# Editing a nanobody against a GK1464-like protein

The target was a GK1464-like domain-containing protein from Pontibacillus, and the sequence used may represent only one domain of it. The binding site spanned helices, strands and loops, mixing hydrophobic side chains with acidic ones.

Target sequence: MEYISVETILNDFKESLSVLIKQYNLAEASIYEEEGEGDTYYIGYTVLKGGKTYHIHMPFEKNDEDHLALGKPEWTIQAEEGEYKGYESLDQVFEKINEMNE

Starting nanobody: DVQLVESGGGSVQAGGSLRLSCAASGRTPLLYAMAWFRQAPGKEREFVVAIGLLIRRTSYADSVKGRFTISVDNAKDTVYLQMNSLKPEDTAVYYCAASKKFDLENFEPDYWGLGTQVTVSS

Co-folded model of the target and the binder:
């Protein structure tokens, strides 16, 4: 388990924003962060597609130095319809989002 | 579709260095992990190193730790493998691979390059 500063992880996610928007034909995207219970921390994206907003994120564990280690490498989708877990890739995430917009 | 093209292979004496490149083109794997594998004659293809493109984590096979370094360019479409202190047992065809999944420890390739030969003489 490798711990990395929150800033480094956020910068990596930010560097991917424009490519994410283009690859998945999104209206817009921004960074999503949420502190969870205990030491859990969530990072990912808030995306706008088909007039709807989705929060997609992965779990991290925060240590005493505010550094993060990646938890289970799976995406969660928070949508109007509900919360969907267990996606191992962004292709799977956006396949599900596209189904919800049909 | 993603295409992976390796370059930088060649022959070198033991103790020398080589730098491999893998250029990704087509549908750029924005949120892939990328990896190097190698295959020596008569052996199965084996994992060498992986790097996450979204989160810049790395995972090295024990046999190359401290000698090999993986990196990626700012555009996230070219991955490099710096190979130092090369040994004859590093002789192999080196393949670039990419995955649509984020797990570096259980790397599952979705795309493969054609490979580049590395030969290390005693």
């Amino acid at each position: 388990m490798e711990y990395i500063s929150v800033e480094t992880i956020l910068n990596d996610f930010k560097e991917s924003l424009s490519v994410l928007i283009k690859q998945y034909n999104l209206a817009e995207a921004s960074i999503y962060e949420e502190e969870g219970e205990g030491d859990t921390y969530y990072i990912g994206y808030t995306v706008l597609k088909g007039g709807k907003t989705y929060h997609i994120h992965m779990p991290f564990e925060k240590n005493d130095e505010d550094h993060l280690a990646l938890g289970k490498p799976e995406w969660t989708i928070q949508a109007e319809e509900g919360e969907y877990k267990g996606y191992e890739s962004l292709d799977q995430v956006f396949e599900k989002i596209n189904e919800m917009n049909e | 579709d993603v295409q992976l093209v390796e370059s930088g292979g060649g022959s070198v004496q033991a103790g020398g260095s080589l730098r491999l490149s893998c250029a990704a083109s087509g549908r750029t794997p924005l949120l892939y992990a990328m990896a190097w594998f190698r295959q020596a004659p008569g052996k199965e293809r084996e994992f060498v190193v992986a790097i996450g493109l979204l989160i810049r984590r790395t995972s090295y096979a024990d046999s190359v730790k401290g000698r090999f370094t993986i990196s990626v360019d700012n555009a996230k479409d070219t991955v490099y493998l710096q190979m130092n202190s090369l040994k004859p047992e590093d002789t192999a065809v080196y393949y670039c691979a990419a995955s649509k999944k984020f797990d570096l420890e259980n790397f599952e390739p979705d795309y493969w390059g054609l490979g580049t030969q590395v030969t290390v003489s005693s």

Nothing was measured in a laboratory: every structure and outcome was a computer prediction. Residues are numbered sequentially along each chain, not by an antibody scheme. Each candidate carried one edit to the current lead, initially the starting nanobody.

## L54V

The binder's Leu54, in CDR2, packed against the target's Phe13 and Trp75. With valine there, the candidate was predicted to bind much more weakly, and no reliable pose emerged. Valine is shorter and branches next to the backbone, so it may have been unable to fit against these rings.

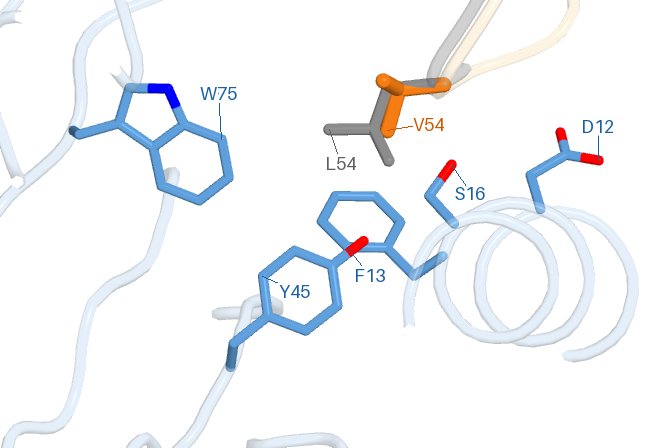
L54V near target Asp12, Phe13, Ser16, Tyr45 and Trp75, with the old side chain gray, the new one orange and target residues blue. Throughout, dashed lines are the polar contacts of just the one model drawn; only those that persist from model to model count as bonds in the text.

## L30Q

In CDR1, Leu30 lay against Val19 on a target helix. Glutamine was predicted to destabilize the complex severely, leaving its arrangement uncertain. A polar amide was probably a poor partner for valine's hydrocarbon surface.

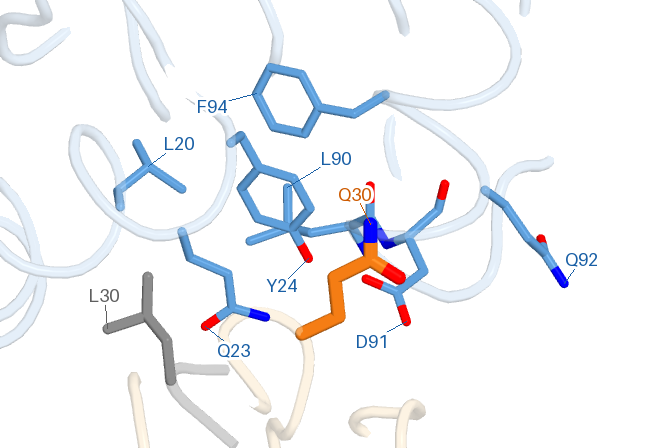
L30Q laid onto the earlier design's pose, near target Leu20, Gln23, Tyr24 and Leu90.

## R57Y

Arg57, in CDR2, only grazed the target's Glu2, Ile4 and Leu70. Tyrosine was predicted to boost binding, and this candidate became the current lead.

The ring packed against target Glu2, Ile4, Ile9, Phe60 and Leu70, and the residue hydrogen-bonded to the backbone of target Leu68. Nearby, binder Thr58 gained hydrogen bonds to target Glu2 and binder Leu54 reached target Tyr45, although binder Phe102 left target Met58. An aromatic ring apparently suited this largely hydrophobic patch better than a flexible, charged chain.

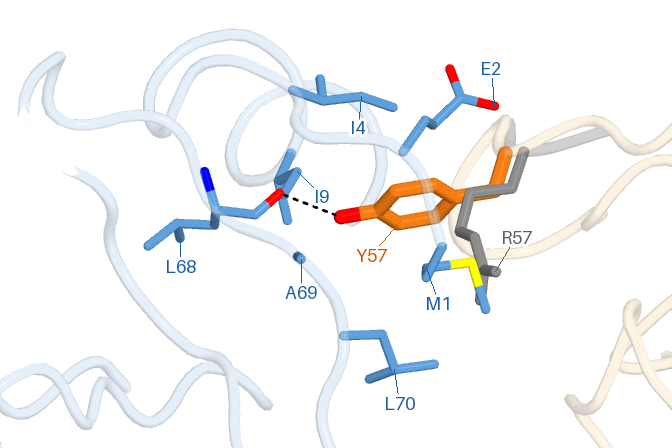
R57Y with target Glu2, Ile4, Ile9, Leu68 and Leu70.

## Y57A

Alanine next replaced Tyr57, which covered the target's Ile4, Ile9, Phe60 and Leu70. Predicted binding fell sharply, and the nanobody could not be placed with confidence. A methyl group presumably left most of the patch uncovered.

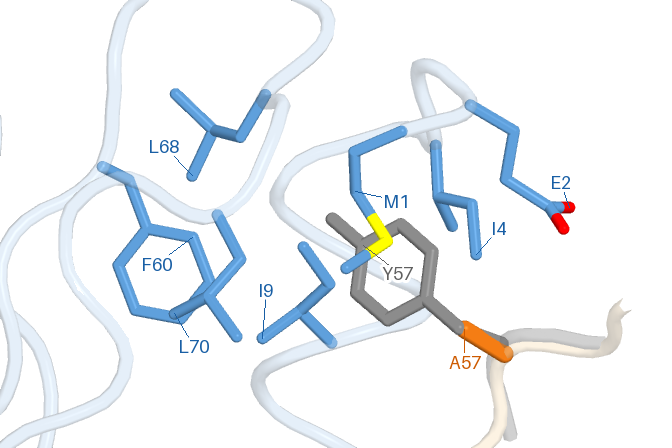
Y57A laid onto the earlier design's pose, near target Ile4, Ile9, Phe60 and Leu70.

## F102P

Phe102, in CDR3, rested on the target's Leu70 in the current lead. The proline candidate was predicted to bind far more weakly. Pro102 touched target Met58 and Pro73 instead, and binder Leu54 lost target Tyr45. Proline is smaller and restricts the backbone, so lost surface or an altered loop could have been responsible.

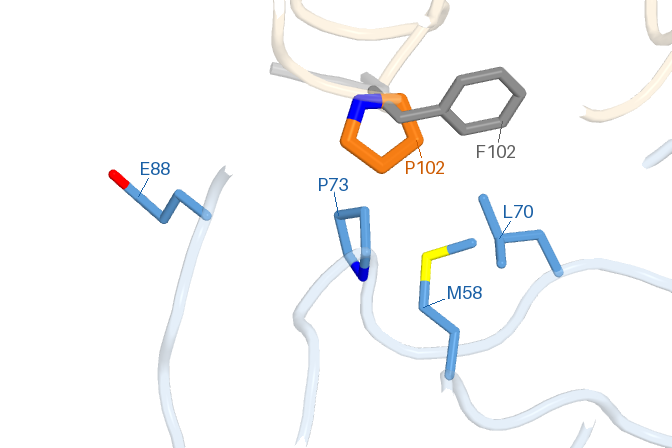
F102P with target Met58, Leu70, Pro73 and Glu88.

## Y57S

Serine was tried in place of Tyr57, which both packed on the target and bonded to its Leu68 backbone. The edit was predicted to diminish binding greatly, and it yielded no dependable pose. Serine keeps a hydroxyl, but probably held it too close to the main chain to substitute for tyrosine's.

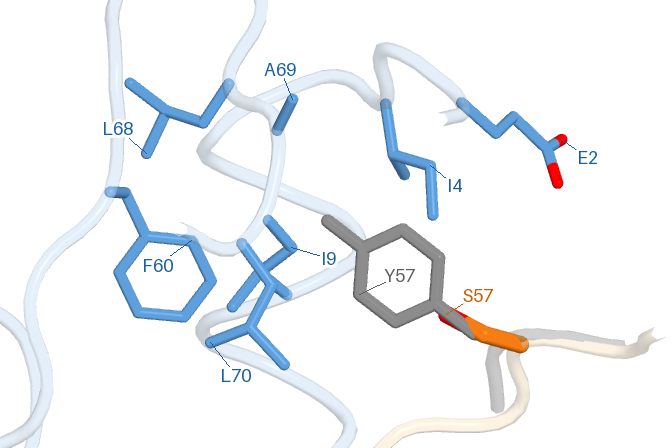
Y57S with target Ile4, Ile9, Phe60, Leu68 and Leu70.

## Y57G

Glycine removed the Tyr57 side chain from its seat beside target Ile4 and Leu70. The complex was predicted to be strongly destabilized, again without a trustworthy pose. As with alanine and serine, missing bulk was a likely cause, and glycine may also have loosened CDR2.

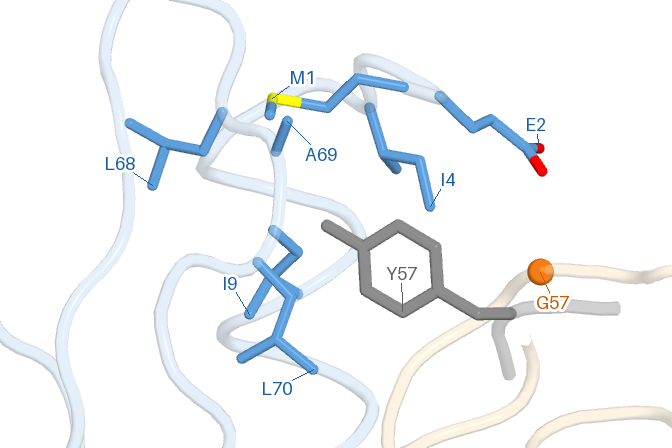
Y57G with target Glu2, Ile4, Ile9, Leu68 and Leu70.

## Y32Q

Tyr32, in CDR1, had no persistent contact with the target. Glutamine left predicted binding essentially unchanged, so the current lead was kept.

Gln32 packed on target Leu90 and hydrogen-bonded to its backbone, while binder Arg56 gained a salt bridge to target Asp12. However, binder Arg27 and Lys100 lost their salt bridges to target Asp91, binder Leu30 left target Val19, and binder Glu108 approached the like-charged target Glu88. The gains and losses seemed to cancel.

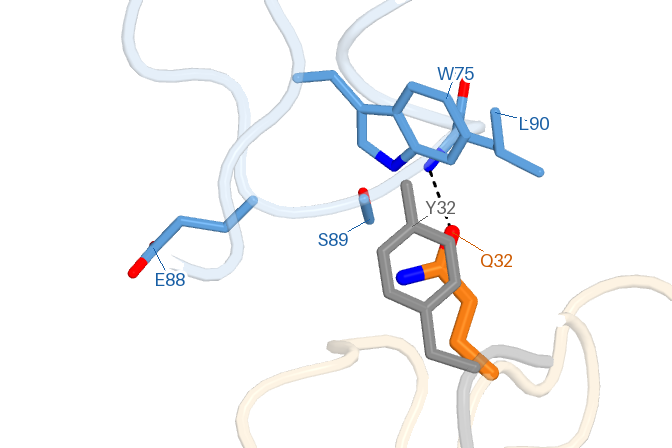
Y32Q with target Trp75, Glu88, Ser89 and Leu90.

## Y57F

Phenylalanine kept the ring of Tyr57, the residue bonded to the target's Leu68 backbone, but omitted its hydroxyl. This candidate was predicted to bind more weakly, though the penalty was milder than with the small residues. Phe57 retained most of the packing and touched target Ala69, but lost target Ile9 and the hydrogen bond. The comparison suggested that ring and hydroxyl both contributed.

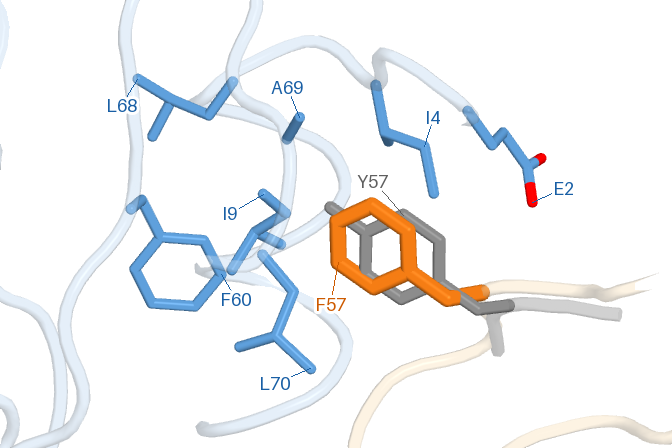
Y57F with target Ile4, Ile9, Phe60, Leu68, Ala69 and Leu70.

## L54I

Leu54, now against target Phe13, Tyr45 and Trp75, was changed to its isomer isoleucine. The edit was predicted to diminish binding. Ile54 kept Phe13 but traded the other rings for target Leu90, and hydrogen bonds from binder Thr58 to target Glu2 and from binder Lys76 to target Ser16 disappeared. Like valine, isoleucine branches next to the backbone, which suggested that shape mattered here as well as size.

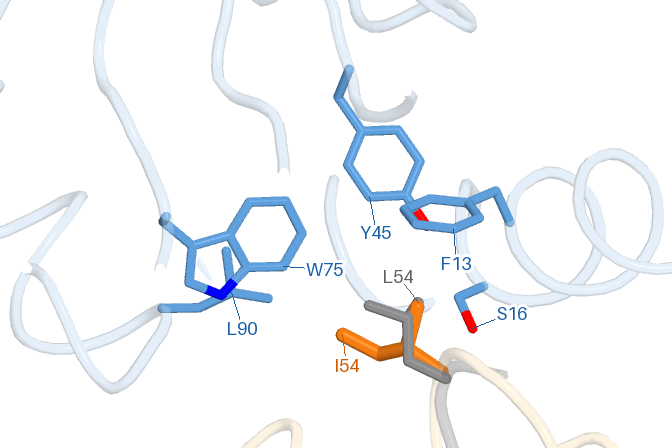
L54I with target Phe13, Ser16, Tyr45, Trp75 and Leu90.

## R27N

Arg27, in CDR1, formed a salt bridge with the target's Asp91 and a hydrogen bond with its Tyr24. Much weaker binding was predicted for asparagine, which made no lasting target contact. Short and neutral, it probably lacked both the reach and the charge for these partners.

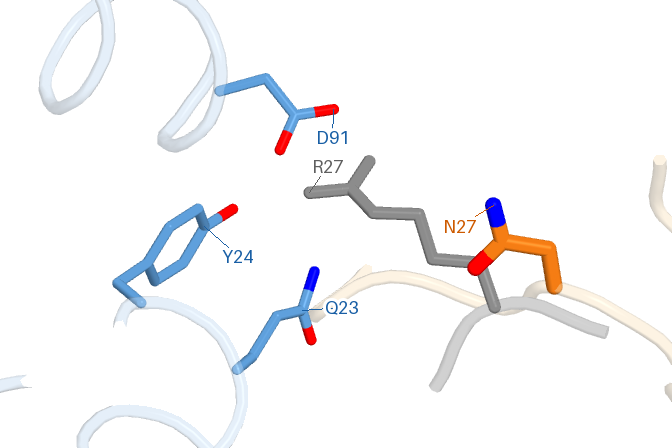
R27N with target Gln23, Tyr24 and Asp91.

## Y57N

Asparagine was substituted for Tyr57, whose contacts extended from target Glu2 to Leu70. It was predicted to destabilize the complex substantially. The pose shifted, and Asn57 merely brushed target Glu2 and Ile4. Binder Leu54 exchanged target Tyr45 and Trp75 for Asp12, while binder Arg56 lost its backbone hydrogen bond to that aspartate. A small polar group seemed unable to hold CDR2 in place.

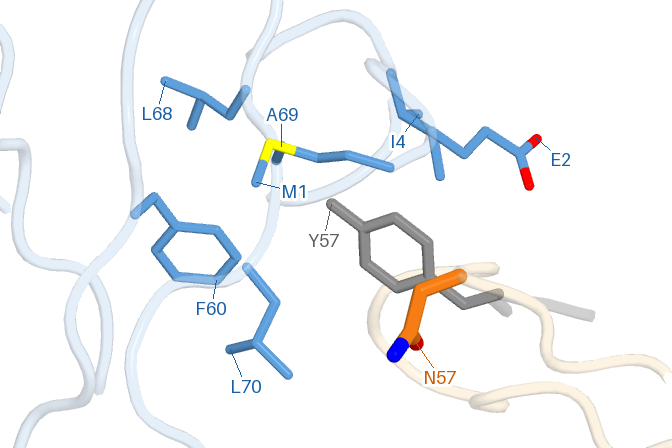
Y57N with target Glu2, Ile4, Phe60, Leu68 and Leu70.

## R27I

Isoleucine replaced Arg27, the partner of target Tyr24 and Asp91. A large loss of binding was predicted. Ile27 found no stable contact, and CDR2 lost interactions with target Tyr45, Phe60 and Glu2. Together with asparagine, this pointed to a need for a long, positively charged side chain.

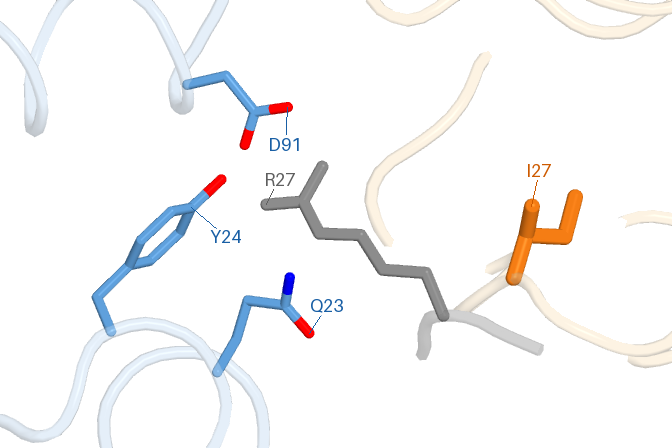
R27I with target Gln23, Tyr24 and Asp91.

## I55V

Ile55, in CDR2, packed against the target's Ile9, Phe13 and Phe60. With valine, the nanobody was predicted to bind more tightly, and it became the current lead. Val55 kept Ile9 and Phe13 but no longer reached Phe60. These contacts did not explain the gain, though a smaller side chain may have eased crowding near binder Tyr57.

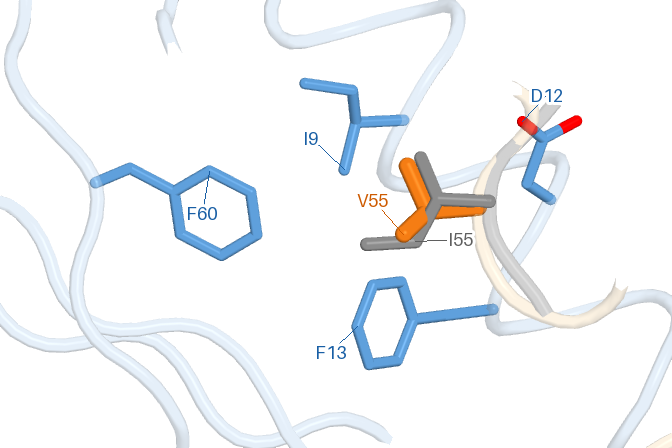
I55V with target Ile9, Asp12, Phe13 and Phe60.

## R56N

Arg56, in CDR2, made a backbone hydrogen bond to target Asp12 and a salt bridge to target Glu15. Asparagine was predicted to diminish binding sharply. The backbone bond survived, but Glu15 lost its salt bridges to both this position and the binder's framework Lys76, and binder Leu31 left target Leu20. Positive charge appeared important beside this acidic stretch of helix.

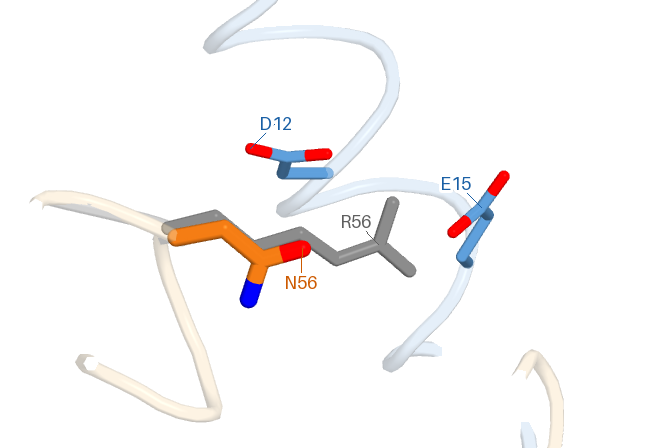
R56N with target Asp12 and Glu15.

## R56V

Valine was also tried in place of Arg56, which engaged target Asp12 and Glu15. The result was a far less stable predicted complex. Val56 only skimmed target Ile4 and Asp12. Although binder Lys76 gained a salt bridge to Asp12, CDR1 lost contacts with target Leu20, Tyr24 and Asp91. A short, uncharged residue again seemed ill suited to the carboxylates.

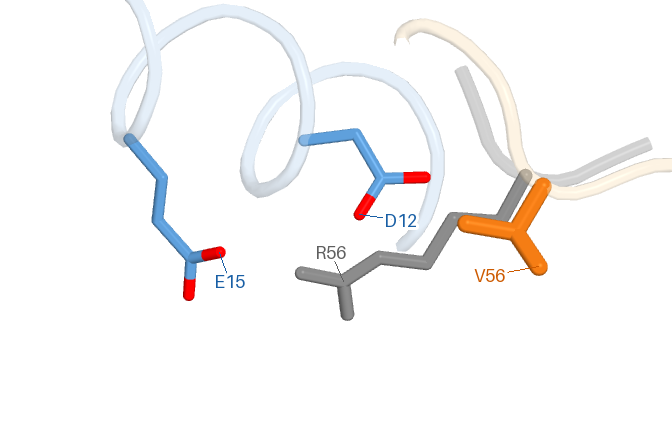
R56V with target Asp12 and Glu15.

## L31R

Leu31, in CDR1, sat among the target's Leu20, Tyr24 and Leu90. The arginine candidate was predicted to bind much more weakly. It adopted a different pose, with Arg31 packing on target Ile4 and Thr8 and forming a salt bridge to target Asp12. The original hydrophobic patch probably could not accommodate a charge.

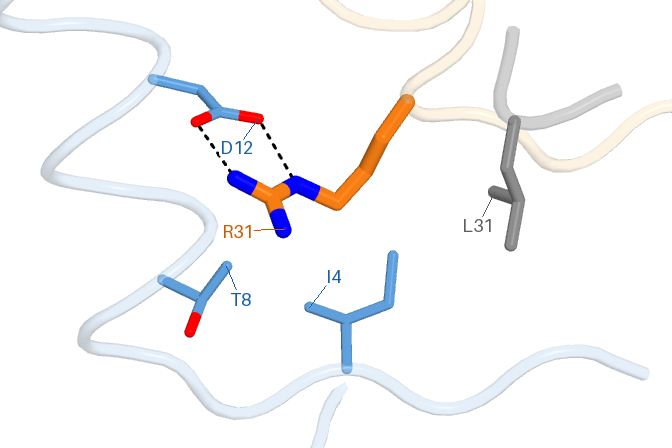
L31R with target Ile4, Thr8 and Asp12, the old binder laid onto the new pose.

## The resulting design

The best design overall carried I55V + R57Y. It was predicted to bind far more tightly than the starting nanobody, with a confidently modelled interface.

Final nanobody: DVQLVESGGGSVQAGGSLRLSCAASGRTPLLYAMAWFRQAPGKEREFVVAIGLLVRYTSYADSVKGRFTISVDNAKDTVYLQMNSLKPEDTAVYYCAASKKFDLENFEPDYWGLGTQVTVSS

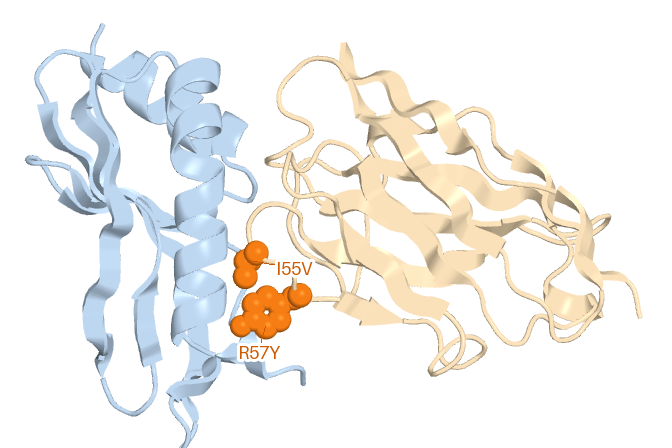
The final complex, with the target pale blue, the binder pale orange and side chains that differ from the start as orange spheres.

## What this target wants from a binder

The predictions favored a closely fitted hydrophobic center built on CDR2. Binder position 57 did best with tyrosine, covering target Ile4, Ile9, Phe60 and Leu70 while bonding to the Leu68 backbone. Position 54 preferred leucine against target Phe13, Tyr45 and Trp75, whereas position 55 preferred valine to isoleucine. On less extensive evidence, the leucines at binder positions 30 and 31 and the phenylalanine at 102 were also worth keeping.

Around this center, the predictions favored long, positive side chains facing acids: binder Arg27 for target Asp91 and binder Arg56 for target Glu15. Binder Lys76, Lys100 and Lys101 also formed salt bridges, but were never edited.

The changes to avoid were small residues at 57, valine or isoleucine at 54, glutamine at 30, arginine at 31, proline at 102, and short neutral replacements for Arg27 or Arg56. A new contact alone did not guarantee better predicted binding, because the rest of the interface could give way as it formed.